Researcher: What is the target?

Modeller: A bacterial protein containing a dinitrogenase iron-molybdenum cofactor biosynthesis domain. The site combines a loop near its amino terminus with nearby strands and a helix.

Researcher: The target sequence is: MRIAFTSTGKSWDSIIDSRFGRTEYIVIFDEETKTLELVDNSAVKNEAHGAGTATAQKMYEVKPDVLITGNGPGETAATALKNLNMKIYVDAHNLTLEQAYESYRNGALKEI

The starting antibody Fv, numbered sequentially along each chain, is: VH: DVQLQESGPSLVKPSQTLSLTCSVTGDSVTRNSWSWIRKFPGNRLEYMGYVMSAGITYYNPSLKSRISITRDTSKNQYYLDLNSVTTEDTATYYCANKKLEYWGQGTLVTVSA VL: DIVLTQSPATLSVTPGNSVSLSCRASQSVSKYLHWYQQKSHESPRLLIKYVSQSMSGIPSRFSGSGSGTDFTLSINSVETEDFGMYFCQQSFDDPHTFGGGTKLEIK

The predicted pose of the binder on its target:
């Protein structure tokens, strides 16, 4: 399974970015290889509108199996993600990536 | 209260493996994430690596080929193995949780012929 | 690796005076910057996490500020027990790295 996090930093000690559309980083954990991959999403800072759609496009490029985030995608981004076979877990506010992963594994995160 | 205590040799010869033990009390070694830090002469600190509660490890790239961090749940301990040491590995070694909130007392390891 | 440059290397102060210790990062570490105190023959002690969040039991004379690349640890009215080494540390990216330290000593 490839697990994506919206993140304010690049490591397991980083905090979940509660924003889906404006997240600066997407961190991908590959459960088979046990490695983190960093996806730089910082170009979204230049988007006056459509940041959620731009981030959704990044998800299509990366194709994770799971997304863990805080607020979750807005209506437009959620529509853009419709055809991606990806489970979305929300409400990981104020958790580190490590804590969010553990909550996901324990079934403690809300799926939408 | 969480307490950490390092144990192991104070003197290791070059080319040998440095092996240290951290004994954890007040928490389960599998419930938290744990790290090894070292302090060189001259006060330079290095984050060596960690093992997460899920068993995932990270090793500083400068040490990746020589370092191993493992756990023993029955003894509530975790370990550092550093292979092929040189005199440049002389340092005070600390065990700590991954976020560096709790530290052991440190143990000086000298690498000398 | 993200380099943290602490300045000054040594800071001599008379007890009762206030001081500021600087930590500058080679790239943004966001708010993932932490401060440690290490007195002679002791282990490091976490003082401040995430730039400005004081750990329980830390005297109120210690405070942290800054963001991105420039961070400051302030000690108002230095006491004799405050002398020792101070390190900053970033947890933004792996490997986590430390600054070279500032030695706070009696003038």
């Amino acid at each position: 399974m490839r697990i994506a996090f919206t993140s304010t930093g690049k490591s397991w000690d980083s905090i979940i970015d509660s924003r889906f559309g404006r997240t600066e980083y997407i961190v991908i954990f590959d459960e088979e290889t046990k490695t983190l991959e960093l996806v730089d999403n910082s170009a979204v800072k230049n988007e006056a509108h459509g940041a959620g759609t731009a981030t959704a496009q990044k998800m299509y490029e990366v194709k994770p199996d799971v997304l863990i985030t805080g607020n979750g995608p807005g209506e437009t981004a959620a529509t853009a993600l419709k055809n991606l076979n990806m489970k979305i877990y929300v409400d990981a506010h104020n958790l580190t990536l490590e804590q969010a992963y553990e909550s996901y594994r324990n079934g403690a995160l809300k799926e939408i | 209260d969480v307490q950490l205590q390092e144990s192991g040799p104070s003197l290791v010869k070059p080319s040998q493996t440095l092996s240290l033990t951290c004994s954890v009390t007040g928490d389960s070694v599998t419930r938290n994430s744990w790290s090894w830090i070292r302090k060189f002469p001259g006060n330079r600190l290095e984050y060596m690596g960690y093992v997460m509660s899920a068993g995932i490890t990270y090793y500083n790239p400068s040490l990746k080929s020589r370092i191993s961090i493992t756990r023993d749940t029955s003894k509530n301990q975790y370990y550092l193995d550093l292979n092929s040491v040189t005199t440049e590995d002389t340092a005070t070694y600390y065990c700590a949780n991954k976020k560096l909130e709790y530290w052991g007392q440190g143990t000086l390891v000298t690498v000398s012929a | 690796d993200i380099v943290l440059t602490q300045s000054p290397a040594t800071l001599s102060v008379t007890p009762g005076n206030s001081v500021s210790l600087s930590c500058r990062a080679s790239q943004s570490v966001s708010k993932y910057l932490h401060w440690y105190q290490q007195k002679s023959h002791e282990s490091p002690r976490l003082l401040i996490k995430y730039v400005s969040q004081s750990m329980s039991g830390i005297p109120s004379r210690f405070s942290g500020s800054g963001s991105g690349t420039d961070f400051t640890l302030s000690i108002n009215s230095v006491e004799t027990e405050d002398f020792g080494m101070y390190f900053c540390q970033q947890s933004f990216d792996d490997p986590h790295t430390f600054g070279g330290g500032t030695k706070l000593e009696i003038k």

Modeller: Every structure and binding outcome here is computed, not measured.

Researcher: Is heavy-chain p.Tyr50His + p.Ser53Asn, in CDR-H2, something I'd regret ordering?

Modeller: Probably; predicted binding gets worse. Tyr50 packs against target Trp12, whereas histidine makes no lasting contact. Asn53 keeps serine's hydrogen bond to target Glu102 and adds packing. Losing cover over the tryptophan is the likelier cause, though the mutations come together.

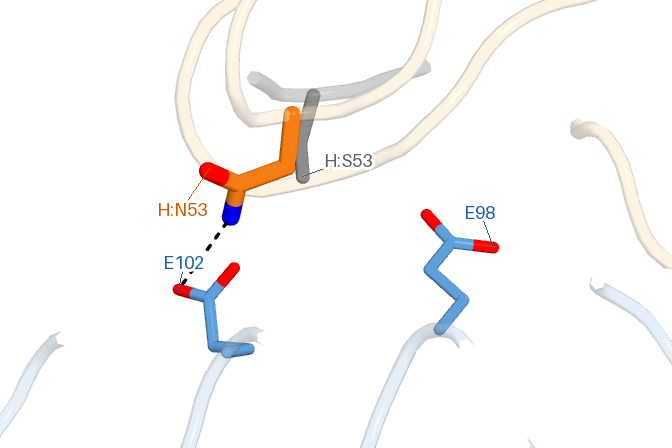
Heavy-chain p.Ser53Asn beside target Glu98 and Glu102, with the old side chain gray, the new one orange and target residues blue. Throughout, dashed lines are the polar contacts of just the one model drawn; the text goes by what most predictions agree on, which may be fewer bonds.

Researcher: Does heavy-chain p.Ser33Arg, in CDR-H1, bind better or worse than the running best, still the starting design?

Modeller: Far worse, by prediction. Ser33 hydrogen-bonds to target Glu98. Arginine could in principle pair with that acid, but no reliable complex emerges, suggesting too little room for a long side chain.

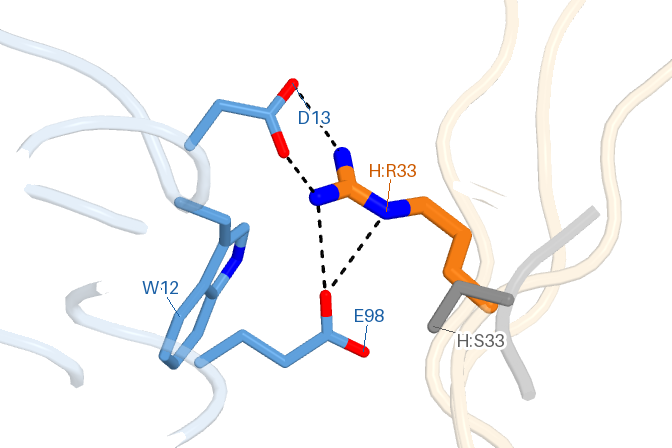
Heavy-chain p.Ser33Arg near target Trp12, Asp13 and Glu98.

Researcher: After light-chain p.Tyr32Phe + p.Tyr50Thr, how well does it bind?

Modeller: Probably much less well. Tyr32, in CDR-L1, hydrogen-bonds to target Thr8 and the Ile15 backbone. Phenylalanine lacks the hydroxyl and loses these bonds and the Thr8 packing, though it still rests on Ser14 and Ile15. In CDR-L2, threonine gives up Tyr50's faint contact with target Asp13 and Ile15. Either change could contribute.

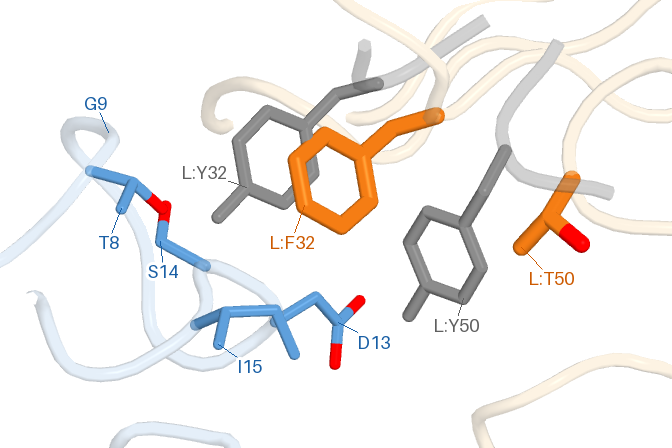
Light-chain p.Tyr32Phe + p.Tyr50Thr with target Thr8, Asp13, Ser14 and Ile15.

Researcher: Would I regret heavy-chain p.Ser53Arg?

Modeller: Not really; predicted binding is about unchanged. Serine's hydrogen bond to target Glu102 goes, and arginine only grazes Glu98 and Glu102. Light-chain Tyr32 also stops packing on target Thr8. Opposite charges nearby don't guarantee a salt bridge. The starting design stays.

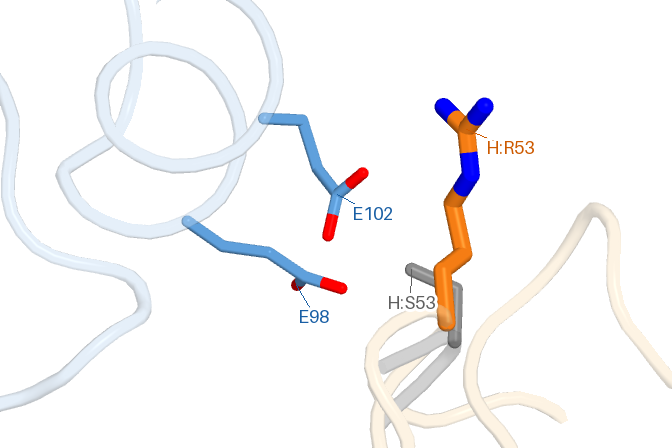
Heavy-chain p.Ser53Arg near target Glu98 and Glu102.

Researcher: I'm considering heavy-chain p.Met52Phe, in CDR-H2. Better or worse?

Modeller: Far worse; predicted binding drops sharply. Met52 lies against target Trp12 and Glu98, and with phenylalanine the complex can't be placed with confidence. A flexible, unbranched chain may fit where a rigid ring cannot.

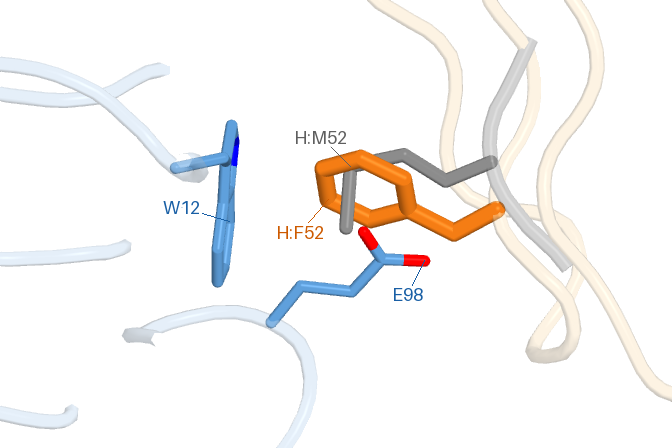
Heavy-chain p.Met52Phe beside target Trp12 and Glu98.

Researcher: How does it bind after light-chain p.Ser91Gly + p.Phe92Ile, in CDR-L3?

Modeller: Probably less well. Gly91 retains the backbone hydrogen bond to target Ser11. Ile92 keeps phenylalanine's contacts with target Gly9 and Lys10 and adds a backbone bond to Ser11, while light-chain Tyr32 gains packing on Gly9. But contact with target Tyr25 disappears. That loss, or glycine loosening the loop, may outweigh the gains.

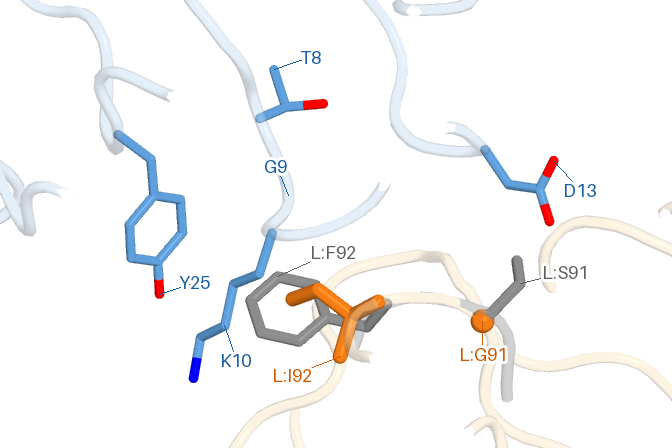
Light-chain p.Ser91Gly + p.Phe92Ile with target Gly9, Lys10, Asp13 and Tyr25.

Researcher: Would I regret ordering heavy-chain p.Thr57Ile + light-chain p.Tyr32His?

Modeller: No, predicted binding improves, and this becomes the running best. His32 preserves the hydrogen bonds to target Thr8 and the Ile15 backbone with a smaller ring, but no longer packs on Ile15. Light-chain Tyr50 now packs there and bonds to the target Asp13 backbone. Position 57, in CDR-H2, has no lasting target contact either way, though neighbouring Ile56 gains packing on target Trp12. Both mutations carry forward, and their shares can't be separated.

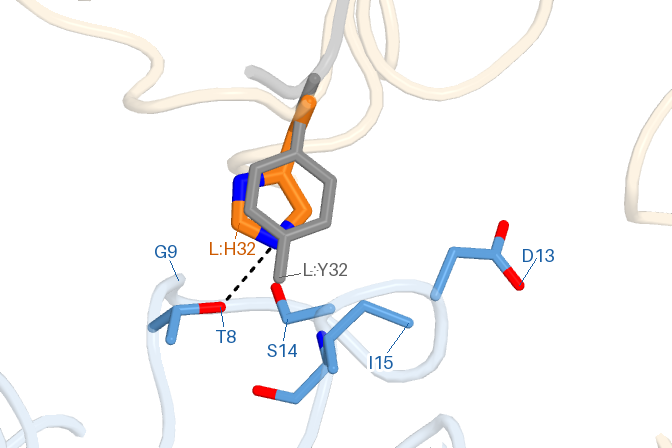
Light-chain p.Tyr32His among target Thr8, Asp13, Ser14 and Ile15.

Researcher: Is light-chain p.Tyr50His + p.Ser91Val better or worse than that?

Modeller: Worse; predicted binding drops. His50 still packs on target Ile15 but loses tyrosine's bond to the Asp13 backbone, perhaps for lack of reach. Val91 keeps its backbone bond to target Ser11 and puts a nonpolar group against charged Asp13, possibly a poor match. Added packing between heavy-chain Lys98 and target Glu98 doesn't compensate.

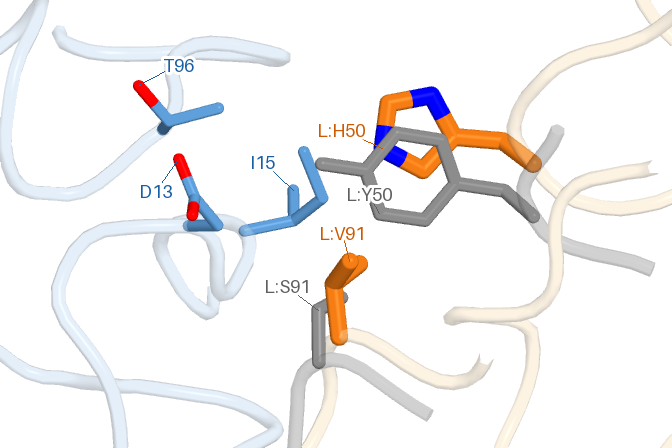
Light-chain p.Tyr50His + p.Ser91Val near target Asp13, Ile15 and Thr96.

Researcher: And how does it bind after light-chain p.Ser91Thr + p.Asp93Tyr?

Modeller: Probably much less well. Thr91 keeps the backbone bond to target Ser11 and presses on Asp13. Tyr93 packs on target Lys10 as aspartate does, but without the complementary charge. Light-chain His32 loses target Thr8, which Phe92 now touches, and light-chain Tyr50 loses Ile15. The pair seems to disturb the neighbouring loops' fit.

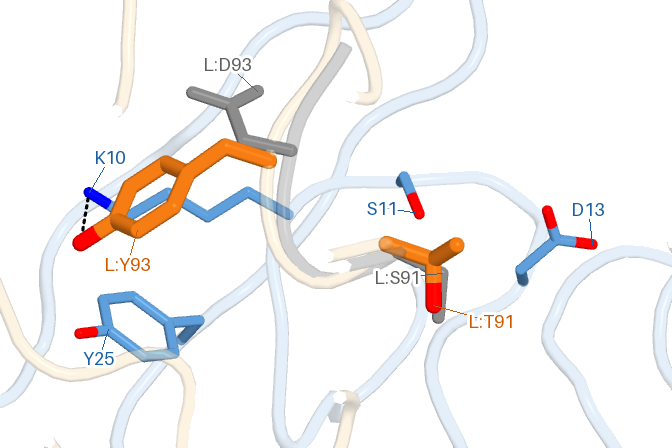
Light-chain p.Ser91Thr + p.Asp93Tyr with target Lys10, Ser11, Asp13 and Tyr25.

Researcher: Is heavy-chain p.Ser53Asp something I'd regret?

Modeller: No, it improves predicted binding and becomes the running best. By now Ser53 only brushes target Glu98 and Glu102, and aspartate has no lasting contact. Next door, heavy-chain Ala54 gains a backbone hydrogen bond to target Lys34. The loop may settle differently, but the side chain's own contacts don't explain the gain.

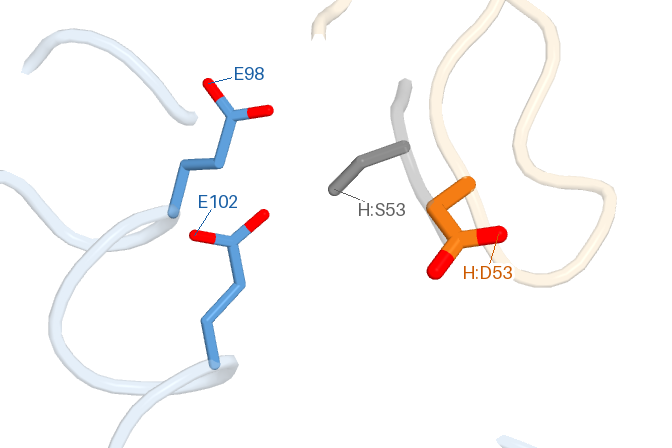
Heavy-chain p.Ser53Asp near target Glu98 and Glu102.

Researcher: I'm weighing heavy-chain p.Asp53Arg + p.Ala54Tyr against the running best. Better or worse?

Modeller: Better; predicted binding improves, so both carry forward. Arg53 forms a salt bridge with target Glu102. Tyr54 keeps the backbone bond to Lys34, packs along the target helix at Tyr101, Glu102 and Arg105, and hydrogen-bonds to Glu102. Arginine made little difference earlier, so it may need this neighbour, or tyrosine may supply most of the gain.

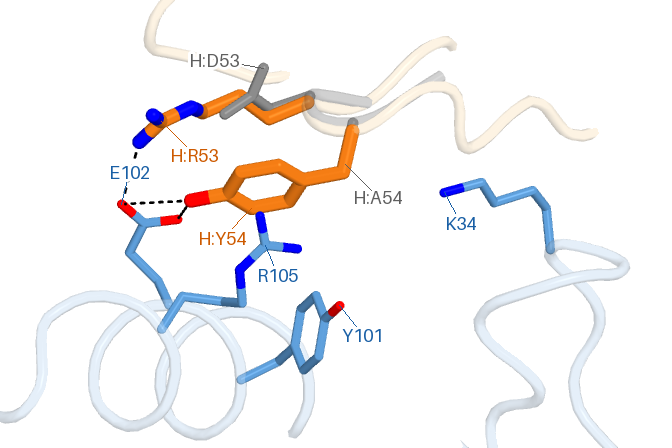
Heavy-chain p.Asp53Arg + p.Ala54Tyr with target Lys34, Tyr101, Glu102 and Arg105.

Researcher: After heavy-chain p.Met52Val + light-chain p.His32Arg, how well does it bind?

Modeller: Probably far less well, and no trustworthy arrangement emerges. Short, branched valine may not reproduce methionine's fit against target Trp12 and Glu98. Arginine may be too long for histidine's place between target Thr8 and Ile15. Either could be responsible.

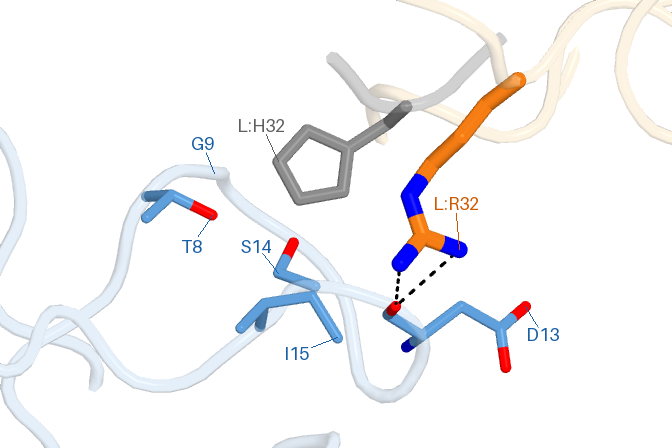
Light-chain p.His32Arg near target Thr8, Ser14 and Ile15.

Researcher: Would I regret heavy-chain p.Tyr54Phe + light-chain p.Phe92Leu?

Modeller: Probably; predicted binding gets much worse. Phe54 still packs on the helix but loses the hydrogen bonds to target Glu102 and Lys34. Leu92 holds target Gly9, Lys10 and Ser11, yet loses Tyr25 and a backbone bond to Ser14. Light-chain His96 gains packing on target Asp13, to no avail. Like isoleucine, leucine misses Tyr25, suggesting the ring matters, though neither is tested alone.

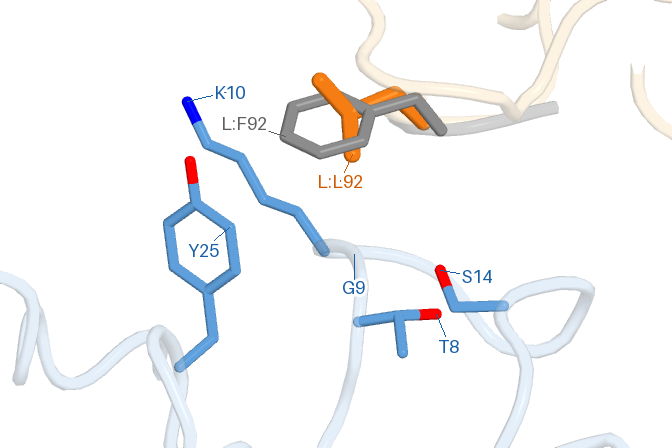
Light-chain p.Phe92Leu with target Gly9, Lys10, Ser14 and Tyr25.

Researcher: Does light-chain p.Asp94Pro, in CDR-L3, bind better or worse?

Modeller: Worse, by prediction. Proline packs on target Ser11, which aspartate hardly reaches, and light-chain Asp93 gains a salt bridge to target Lys10. However, light-chain Phe92 loses its backbone bonds to target Ser11 and Ser14. Proline's constrained backbone may pull the loop out of alignment.

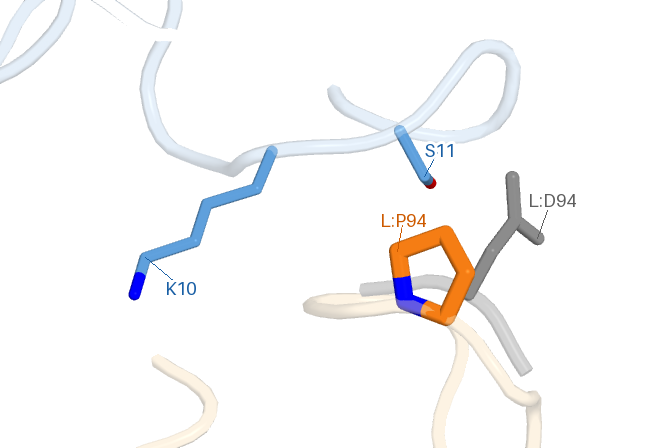
Light-chain p.Asp94Pro beside target Lys10 and Ser11.

Researcher: How well does it bind after heavy-chain p.Ile56Gly?

Modeller: Probably far less well. Ile56 packs against target Trp12 and Phe29, and glycine yields no dependable complex. Removing the side chain presumably uncovers this hydrophobic patch and may also loosen CDR-H2.

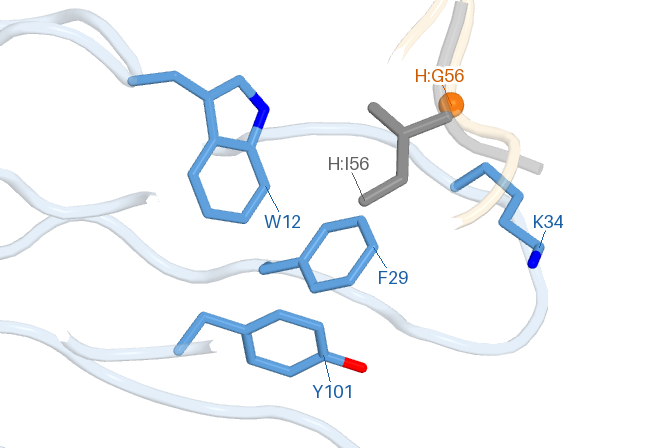
Heavy-chain p.Ile56Gly near target Trp12, Phe29, Lys34 and Tyr101.

Researcher: Is light-chain p.Ser91His an order I'd regret?

Modeller: Probably; predicted binding gets worse. Histidine keeps the backbone bond to target Ser11 and adds one to the Asp13 backbone, so the contacts don't explain the decline. Every replacement here keeps the Ser11 bond yet belongs to a poorer design, hinting that serine's small, polar side chain suits the loop.

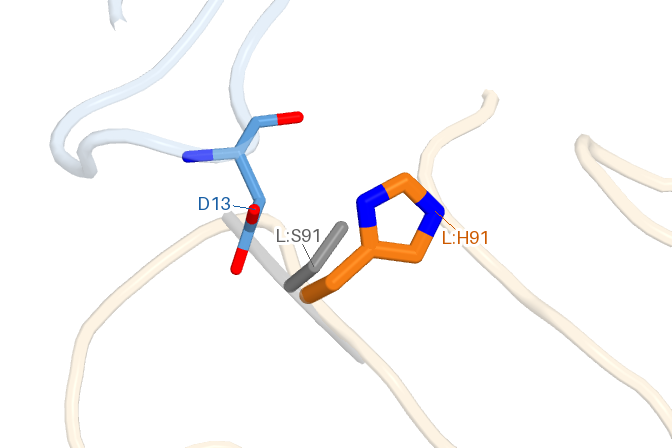
Light-chain p.Ser91His beside target Asp13.

Researcher: What about heavy-chain p.Lys98His, in CDR-H3: better or worse?

Modeller: Worse; predicted binding falls. Lysine forms salt bridges with target Asp13 and Glu98. Histidine, shorter and mostly uncharged, manages only a hydrogen bond to Glu98. Light-chain Ser91 gains packing on target Asp13, while Phe92 loses its bond to Ser14. These acids seem to need a positive charge between them.

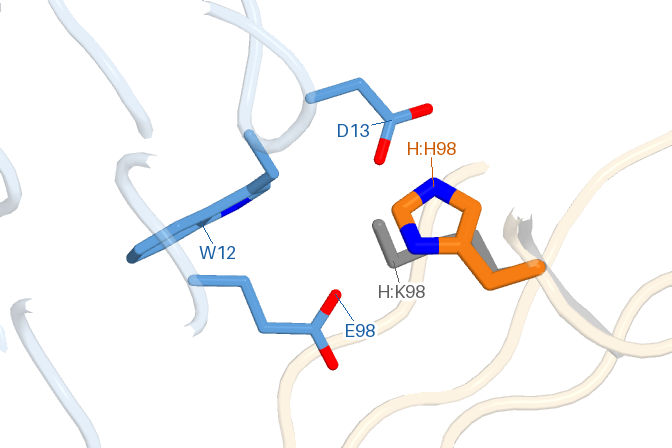
Heavy-chain p.Lys98His with target Trp12, Asp13 and Glu98.

Researcher: After light-chain p.His32Met + p.Tyr50Arg, how well does it bind?

Modeller: Probably less well. Met32 keeps only the packing on target Ser14, losing the hydrogen bonds to Thr8 and Ile15. Arg50 packs on Ile15 but loses the bond to the Asp13 backbone. Light-chain Phe92 loses its Ser14 bond too, and His96 trades a hydrogen bond to target Asp13 for packing. Packing seems a poor substitute for this polar network.

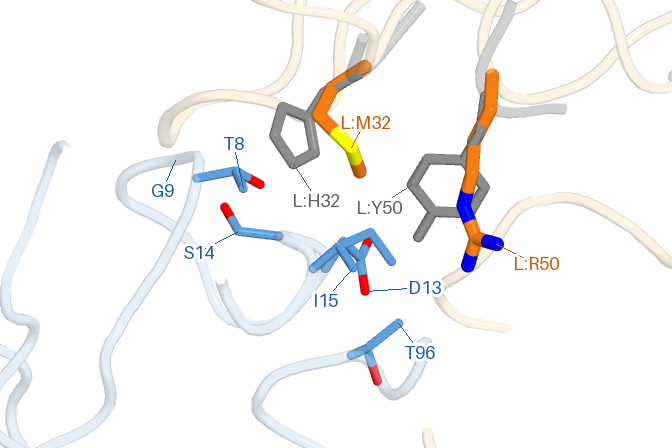
Light-chain p.His32Met + p.Tyr50Arg with target Thr8, Asp13, Ser14 and Ile15.

Researcher: Which design is best overall?

Modeller: The one carrying heavy-chain p.Ser53Arg + p.Ala54Tyr + p.Thr57Ile and light-chain p.Tyr32His. It is predicted to bind far better than the start, with a confidently modelled interface.

Its sequence is: VH: DVQLQESGPSLVKPSQTLSLTCSVTGDSVTRNSWSWIRKFPGNRLEYMGYVMRYGIIYYNPSLKSRISITRDTSKNQYYLDLNSVTTEDTATYYCANKKLEYWGQGTLVTVSA VL: DIVLTQSPATLSVTPGNSVSLSCRASQSVSKHLHWYQQKSHESPRLLIKYVSQSMSGIPSRFSGSGSGTDFTLSINSVETEDFGMYFCQQSFDDPHTFGGGTKLEIK

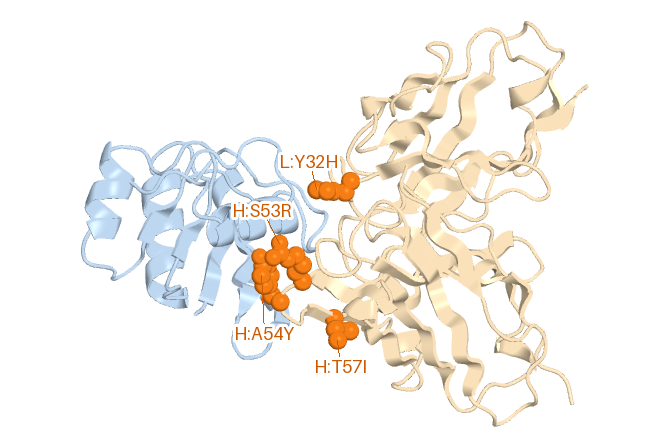
The whole final complex, with the target pale blue, the binder pale orange and side chains that differ from the start as orange spheres.

Researcher: So what does this target want from a binder?

Modeller: The predictions favor hydrophobic cover for target Trp12 and Phe29, from heavy-chain Tyr50, flexible Met52 and Ile56. The target's acids suit small heavy-chain Ser33 at Glu98 and positive Lys98 spanning Asp13 and Glu98. Along the helix, they favor heavy-chain Arg53 with Tyr54, combining charge, ring packing and hydrogen bonding around Glu102.

On the light chain, they favor hydrogen-bonding rings, His32 and Tyr50, against the target loop from Thr8 to Ile15. CDR-L3 fares best with small Ser91, aromatic Phe92 reaching target Tyr25, and its backbone bonds intact.

They argue against bulk at heavy-chain 33, replacing heavy-chain Met52, stripping heavy-chain Ile56, removing the charge at heavy-chain 98, and proline at light-chain 94. Designs that give up the hydrogen bonds at light-chain 32 and 50 or heavy-chain 54 also fare poorly, though that evidence comes from paired mutations.